Biochemist: What is the target, and where does the binder sit?

Structural biologist: It is the hydrogenase expression/formation protein HypC from Methanosarcinaceae. The binder, a nanobody, is modelled against a site made of the target's N-terminus, neighboring strands and an acidic helical stretch. All structures and binding effects here are computed, not measured.

Biochemist: The target sequence is: MCIAIPGKISKIIDENKAEVDFGGVFRDVNLDLLGGASEINVGDHVLVHVGYAISVITEEEARLTAEAFEELLAANEEFDREIEDLKTESREVGA

The starting nanobody is: QVQLQESGGGLVQPGGSLRLSCAASGTISDSFLMGWYRQAPGKERELVASIFRGDIAAYAESVEGRFTISRDNVKNTLYLQMNSLKPEDTAMYYCRDFNSRSWGQGTQVTVSS

Predicted complex (target, then binder):
Amino acid sequence: MCIAIPGKISKIIDENKAEVDFGGVFRDVNLDLLGGASEINVGDHVLVHVGYAISVITEEEARLTAEAFEELLAANEEFDREIEDLKTESREVGA
Amino acid sequence: QVQLQESGGGLVQPGGSLRLSCAASGTISDSFLMGWYRQAPGKERELVASIFRGDIAAYAESVEGRFTISRDNVKNTLYLQMNSLKPEDTAMYYCRDFNSRSWGQGTQVTVSS
Repeated sequence: MCIAIPGKISKIIDENKAEVDFGGVFRDVNLDLLGGASEINVGDHVLVHVGYAISVITEEEARLTAEAFEELLAANEEFDREIEDLKTESREVGA
Repeated sequence: QVQLQESGGGLVQPGGSLRLSCAASGTISDSFLMGWYRQAPGKERELVASIFRGDIAAYAESVEGRFTISRDNVKNTLYLQMNSLKPEDTAMYYCRDFNSRSWGQGTQVTVSS
């Protein structure tokens, strides 16, 4: 299952599209899964998956979800570093 | 105020499986963000899986494809199914409710030949 990323509606472009702020990175997001723009306001928080807003969430939920996403990224960076260390160690032994 | 209690840890051989449970007290809605963390000796606690509103899950790369997070909304219980266990999975495992910022006491998982 893929990660859904929290963002904040910065601009409503039309009935099916909004600009979403992902911590300073702005991307257009499709609103069709929420039923369009009629129930959404600038400043609302949404979860975004594969370019679609899939849920309106509270500010606190967005903050907590972003925190969890950042913690997963940190775990992944540490895992990648450990794998690279093993490759280097193996290469040295094999030489 | 939510209280969390983990169970299901133990000693298992590499390639084995365990299912961890986290029983939650108090009322927890289906819109709940929860997760499993682990802490190996000498390392910082790290998030390994999270689940938003009971059906949107995310995993750390180190466990993806081997671990499955799930929730039983009737029992108010969070699960972590751990398959194909490796020695590197040895750690104290903690459940967390992100909304209340509550932690469980932890359950030890030891993977050793």

Numbering runs sequentially along each chain, without an antibody scheme. What does the binder variant L33->I/S50->K/Y59->M/F98->I do?

Structural biologist: L33 in CDR1 grazes target L64 and T65, S50 and Y59 in CDR2 graze target L72, and F98 in CDR3 packs against target L64 and A68. Computed binding drops sharply, and no reliable pose emerges. Lysine may suit that nonpolar patch poorly, but no edit can be singled out.

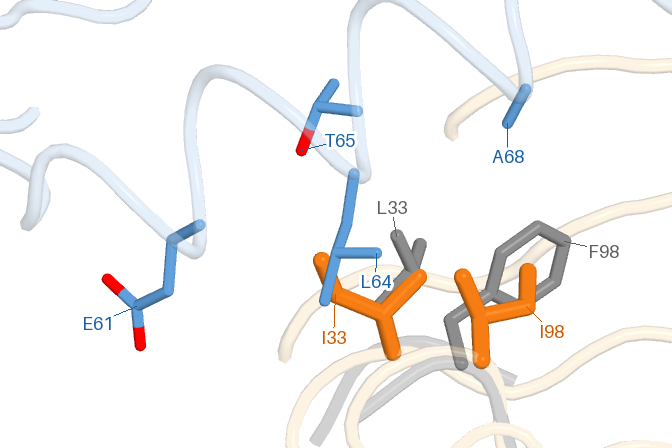
F98->I and L33->I on the earlier pose near target L64, T65 and A68, with old side chains gray, new ones orange and target residues blue. The close-ups each come from a single predicted structure, whose polar contacts are dashed; some don't hold up in repeat predictions, and the text doesn't count them.

Biochemist: What about A57->G/Y59->E, again from the start?

Structural biologist: Both lie in CDR2, brushing target C2 and L72 respectively. The result is a predicted loss, with an uncertain pose. Added backbone flexibility or a charge near leucine could be responsible.

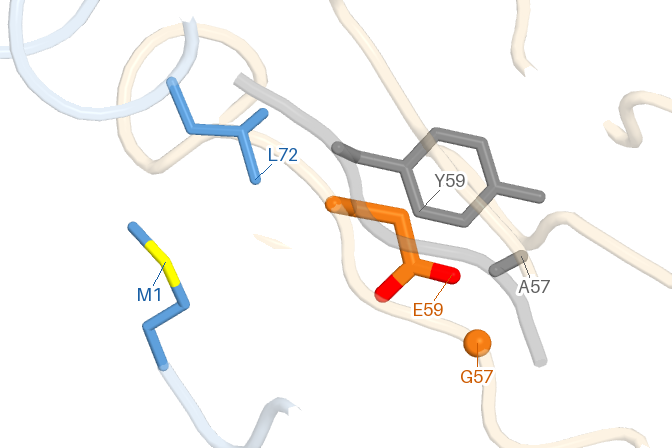
Y59->E and A57->G with target M1 and L72.

Biochemist: And I56->L alone?

Structural biologist: This CDR2 isoleucine rests against target I54, on a strand. The modelled interface improves, making this the best design so far. Leucine packs against target A4, and binder F32 gains contact with target L64. Branching farther from the backbone probably helps it reach the target's N-terminal segment.

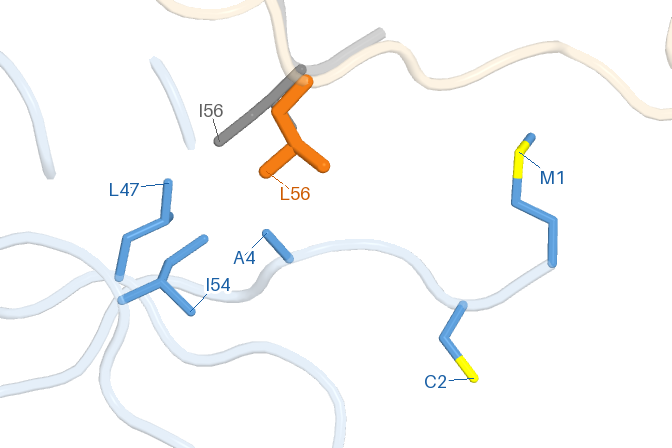
I56->L with target A4, L47 and I54.

Biochemist: What happens on adding S50->I/A58->D?

Structural biologist: S50 only skims target L72, while A58, also in CDR2, packs against target I3. Computed binding goes up, and both edits are carried forward. I50 meets target A68, F69 and L72. D58 hydrogen-bonds to the backbone of target C2 and I3 and lies against M1, I3, F69 and L72. Binder F52 adds contacts with target A4 and T65, though binder R96 loses a salt bridge to target E71. Covering a nonpolar helix face and anchoring exposed backbone could both contribute.

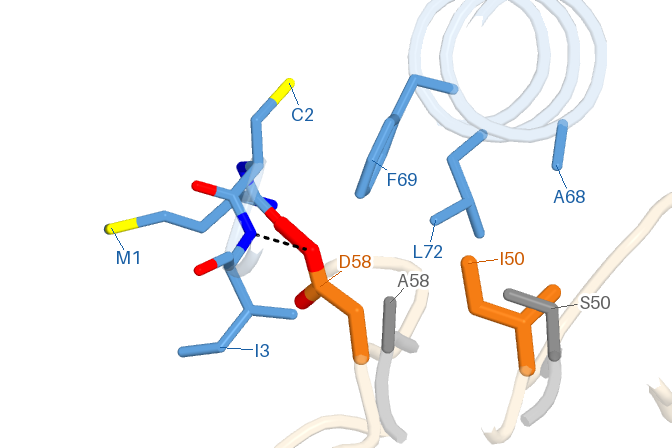
A58->D and S50->I with target C2, I3, F69 and L72.

Biochemist: From there, how does F32->L/I50->S fare?

Structural biologist: F32 in CDR1 lies against target L47, I57 and E61, and I50 covers the helix face. The predicted loss is large, leaving no dependable pose. Both side chains shrink, so lost nonpolar packing is a plausible cause.

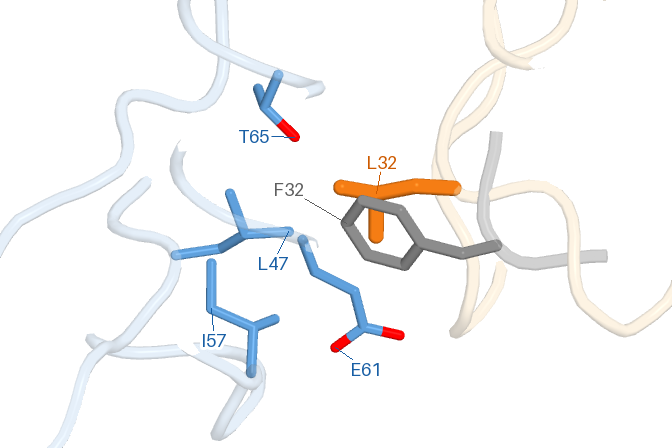
F32->L with target L47, I57 and E61.

Biochemist: What does D58->Y/Y59->F do?

Structural biologist: D58 grips the target's N-terminal backbone, while Y59 lightly touches target M1 and L72. The modelled interface deteriorates. Y58 hydrogen-bonds to the backbone of target C2 and A4 but no longer packs against L72, and binder L56 loses target I3. F59 keeps the same light contacts. The bulkier ring at 58 may displace its neighbors.

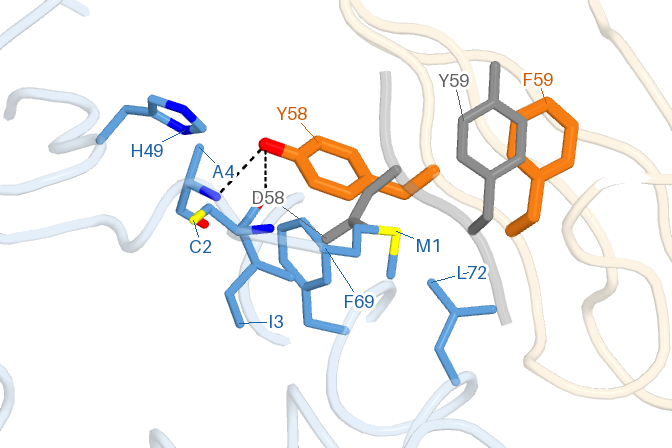
D58->Y and Y59->F with target C2, I3, A4 and L72.

Biochemist: And L33->S by itself?

Structural biologist: In the best design so far, L33 packs against L64 on the target's helix. Computed binding falls steeply. Serine makes no lasting contact, and binder I50 loses target A68 and L72. The leucine's fit against the helix seems to support neighboring packing too.

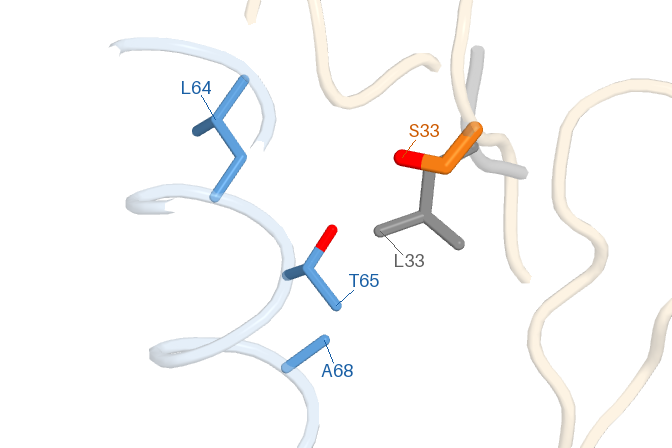
L33->S with target L64, T65 and A68.

Biochemist: How about L56->V/F98->D?

Structural biologist: L56 now contacts target I3 and H49, and F98 rests on target A68. A large predicted loss follows, without a trustworthy pose. Valine shortens one contact, while aspartate replaces a ring with negative charge beside an acidic helix; either could hurt.

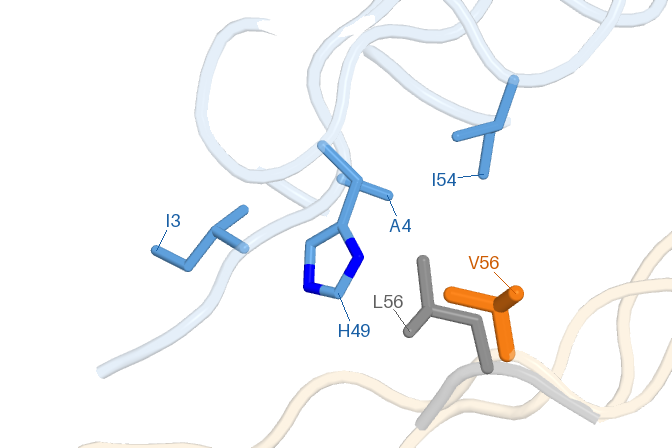
L56->V with target I3, H49 and I54.

Biochemist: What comes of F52->I/A57->M/D58->M/R96->T?

Structural biologist: F52 in CDR2 sits among target A4, L47, T65 and F69, and D58 holds the N-terminal backbone. A57 grazes target I3, and R96 in CDR3 grazes target E71. Computed binding goes down. I52 and M57 make only light contacts, T96 makes none that persist, and M58 packs without the hydrogen bonds. Binder R53 also loses its salt bridge to target E61. The loss may be shared among these changes.

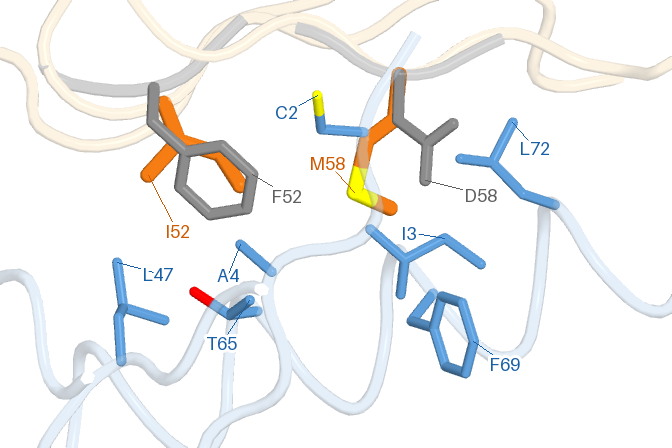
D58->M and F52->I with target I3, A4, L47 and F69.

Biochemist: And L33->V/R53->P/L56->I/D58->A?

Structural biologist: L33 touches target L64, R53 in CDR2 pairs with target E61, and L56 and D58 both meet target I3. The modelled interface deteriorates badly, and the pose is unresolved. A charge pair and an anchoring carboxylate are removed together, and proline may distort the loop.

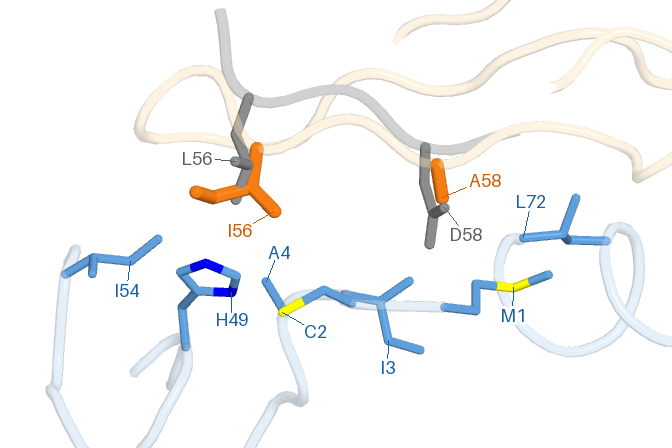
L56->I and D58->A with target C2, I3 and H49.

Biochemist: What does L56->V do alone?

Structural biologist: Leucine spans target I3 and H49. Replacing it gives a predicted loss. Valine keeps H49 and touches target I54 but misses I3, and binder D58 loses target F69. Like the original isoleucine, it branches close to the backbone, which apparently fits less well. The steeper drop with L56->V/F98->D suggests that the aspartate did additional harm.

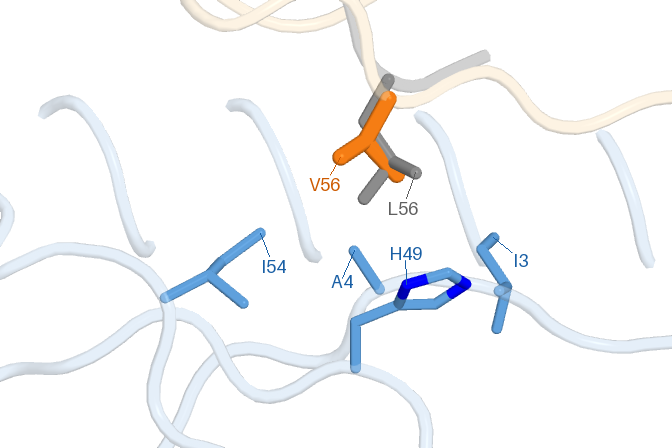
L56->V with target I3, A4, H49 and I54.

Biochemist: What about adding hydroxyls, with F32->Y/F52->Y?

Structural biologist: Both rings pack against target L47, with F32 also on target I57 and E61, and F52 on target A4, T65 and F69. Computed binding goes far down. Y32 hydrogen-bonds to target T65 and the backbone of target E61, and Y52 to the backbone of target A4. But Y52 leaves T65 and F69, and the binder framework loses packing against target E71 and a salt bridge to target E82. Accommodating the hydroxyls may shift the whole binder.

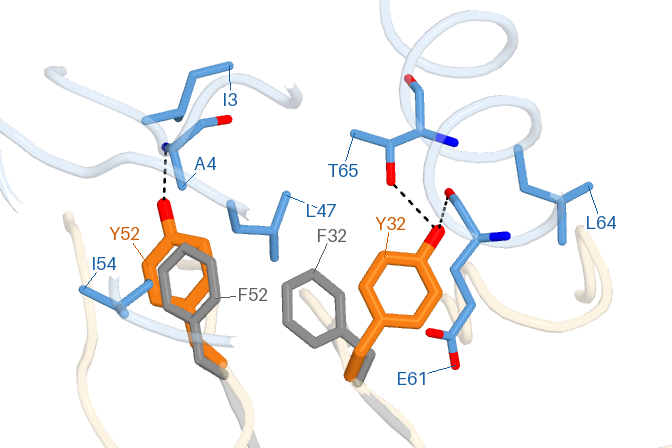
F52->Y and F32->Y, with the old binder laid onto the new pose, near target A4, L47, E61 and T65.

Biochemist: How does F52->V/L56->G/Y59->D/F98->I turn out?

Structural biologist: F52 and L56 pack where the target's N-terminus meets its strands, Y59 brushes target M1 and L72, and F98 covers target A68. The predicted loss is severe, with no credible pose. Every side chain gets smaller, probably stripping away too much packing surface.

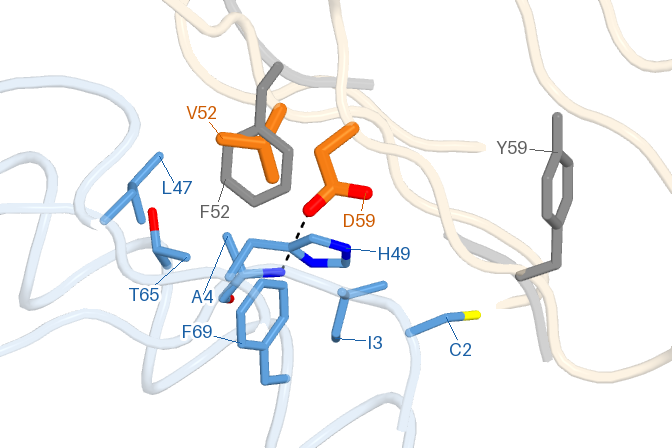
F52->V and Y59->D with target A4, L47, T65 and F69.

Biochemist: And R53->D/D58->A?

Structural biologist: R53 forms the salt bridge to target E61, and D58 bonds to the backbone of target C2 and I3. The modelled interface deteriorates. D53 has no stable contact, and A58 retains only target F69. Losing both polar attachments likely matters, and aspartate may be repelled by target E61.

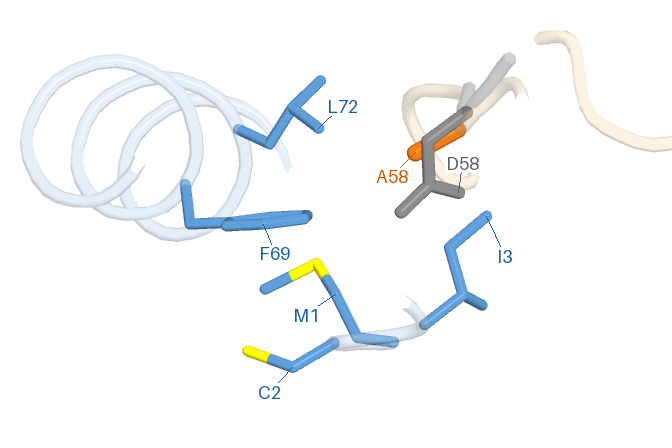
D58->A with target C2, I3, F69 and L72.

Biochemist: What follows from L33->G/F52->L/R53->N/R96->T?

Structural biologist: L33 and F52 pack against target L64 and T65 respectively, among other contacts for F52. R53 pairs with target E61, and R96 skims target E71. Computed binding plunges, and no pose is convincing. Reduced packing and two fewer positive charges facing an acidic surface could each contribute.

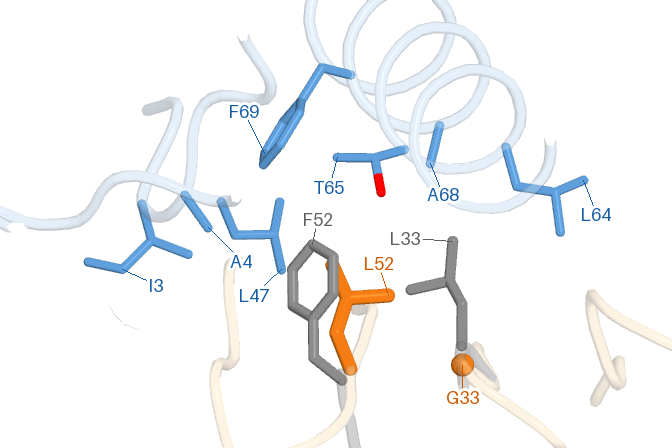
F52->L and L33->G on the earlier pose, near target L47, L64 and F69.

Biochemist: What about I28->S/G54->E/A57->N/R101->H?

Structural biologist: I28 in CDR1, G54 in CDR2 and R101 in CDR3 have no persistent target contact, and A57 just grazes target I3. There is a predicted gain, so this becomes the best design so far. Binder E54 packs against target I54 and S55 and hydrogen-bonds to S55. Binder L56 adds target I54, and R96 forms salt bridges with target E67 and E71. S28 and H101 make no steady contact, and N57 remains marginal. The new strand contact is a plausible contributor, but no variant isolates it.

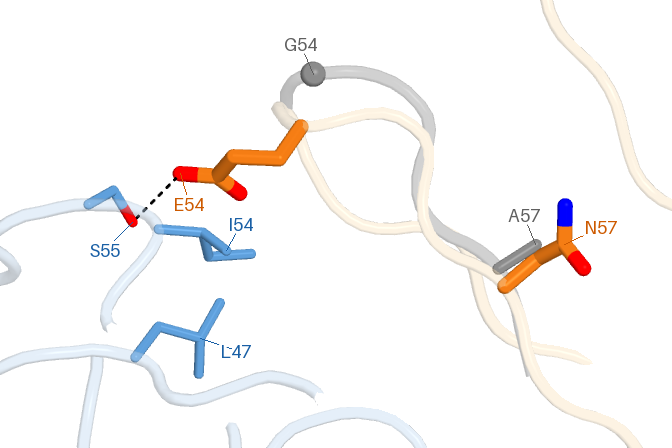
G54->E and A57->N with target L47, I54 and S55.

Biochemist: On that design, what does F52->L/N57->I do?

Structural biologist: F52 still links target A4, L47, T65 and F69, while N57 brushes target I3. The modelled interface deteriorates greatly. L52 reaches only target I3 and L47, and I57 adds little. Binder D58 loses its hydrogen bond to target I3 and its packing against F69, and R96 loses target E67. Leucine probably cannot fill the ring's space, although the other edit may contribute.

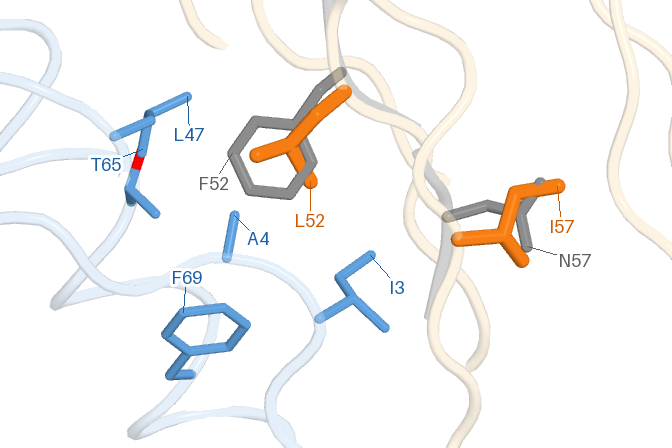
F52->L and N57->I with target I3, L47, T65 and F69.

Biochemist: And F32->D/R53->Y/R96->P/F98->W?

Structural biologist: F32 packs against target L47, I57 and E61, and F98 against target L64 and A68. The arginines pair with target E61, E67 and E71. Computed binding goes down heavily, with no reliable pose. Removing those salt bridges while putting an acid beside nonpolar residues and a glutamate is a likely explanation.

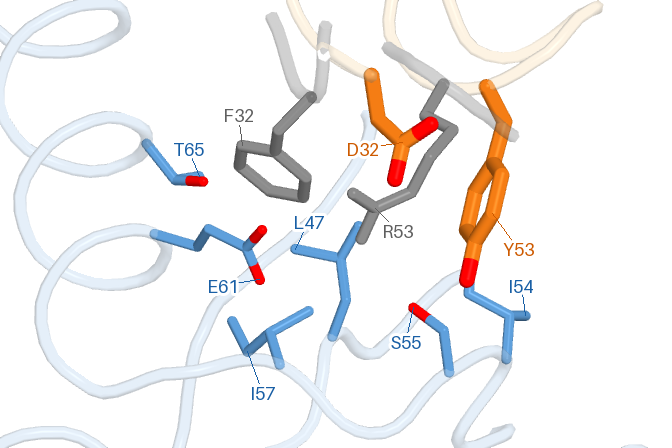
F32->D and R53->Y on the earlier pose, near target L47, I57 and E61.

Biochemist: What does L33->Y do?

Structural biologist: L33 still rests against target L64. The outcome is a large predicted loss. Tyrosine packs against target L64 and T65 and hydrogen-bonds to T65, including its backbone, but the binder adopts a different pose. Since serine also fares badly, this spot seems to need a nonpolar side chain of leucine's size and shape.

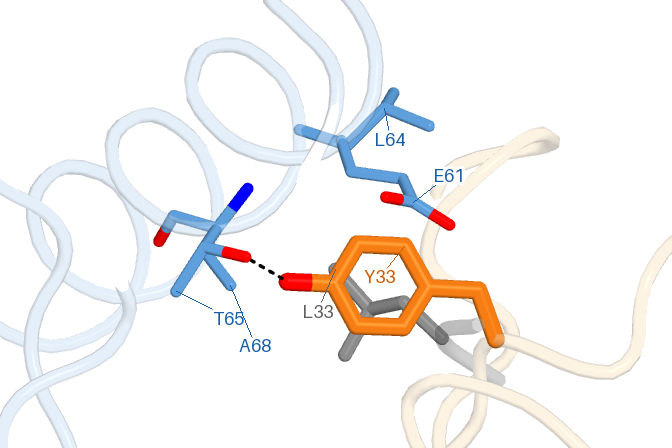
L33->Y with target L64, T65 and A68.

Biochemist: Which design is best overall?

Structural biologist: The one carrying I28->S/S50->I/G54->E/I56->L/A57->N/A58->D/R101->H. Its computed binding is far above that of the start, and its interface is predicted with confidence.

Its sequence is: QVQLQESGGGLVQPGGSLRLSCAASGTSSDSFLMGWYRQAPGKERELVAIIFREDLNDYAESVEGRFTISRDNVKNTLYLQMNSLKPEDTAMYYCRDFNSHSWGQGTQVTVSS

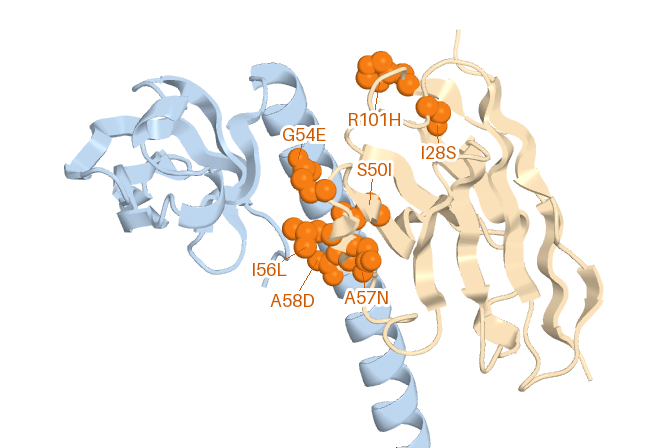
The final complex, with the target pale blue, the binder pale orange and side chains that differ from the start as orange spheres.

Biochemist: So what does this target want from a binder?

Structural biologist: The predictions favor a closely fitted nonpolar center: phenylalanines at binder 32 and 52 around target L47, L33 and F98 against target L64, I50 on the helix face at target F69 and L72, and L56 by target I3 and H49. The leucines at 33 and 56 have the most direct support, since the other preferences come from combined edits.

Around that center, they favor binder D58 on the target's N-terminal backbone, binder E54 at target S55, and arginines at 53 and 96 facing the helix glutamates. The unedited framework contributes too, with binder Y37 and L47 at target E71, and K43 at target E82.

They disfavor shrinking the central side chains, branching close to the backbone at 56, and placing acids at 32, 53 or 98. Tyrosines in the center also fare poorly in the models, where extra hydrogen bonds do not make up for a disturbed fit.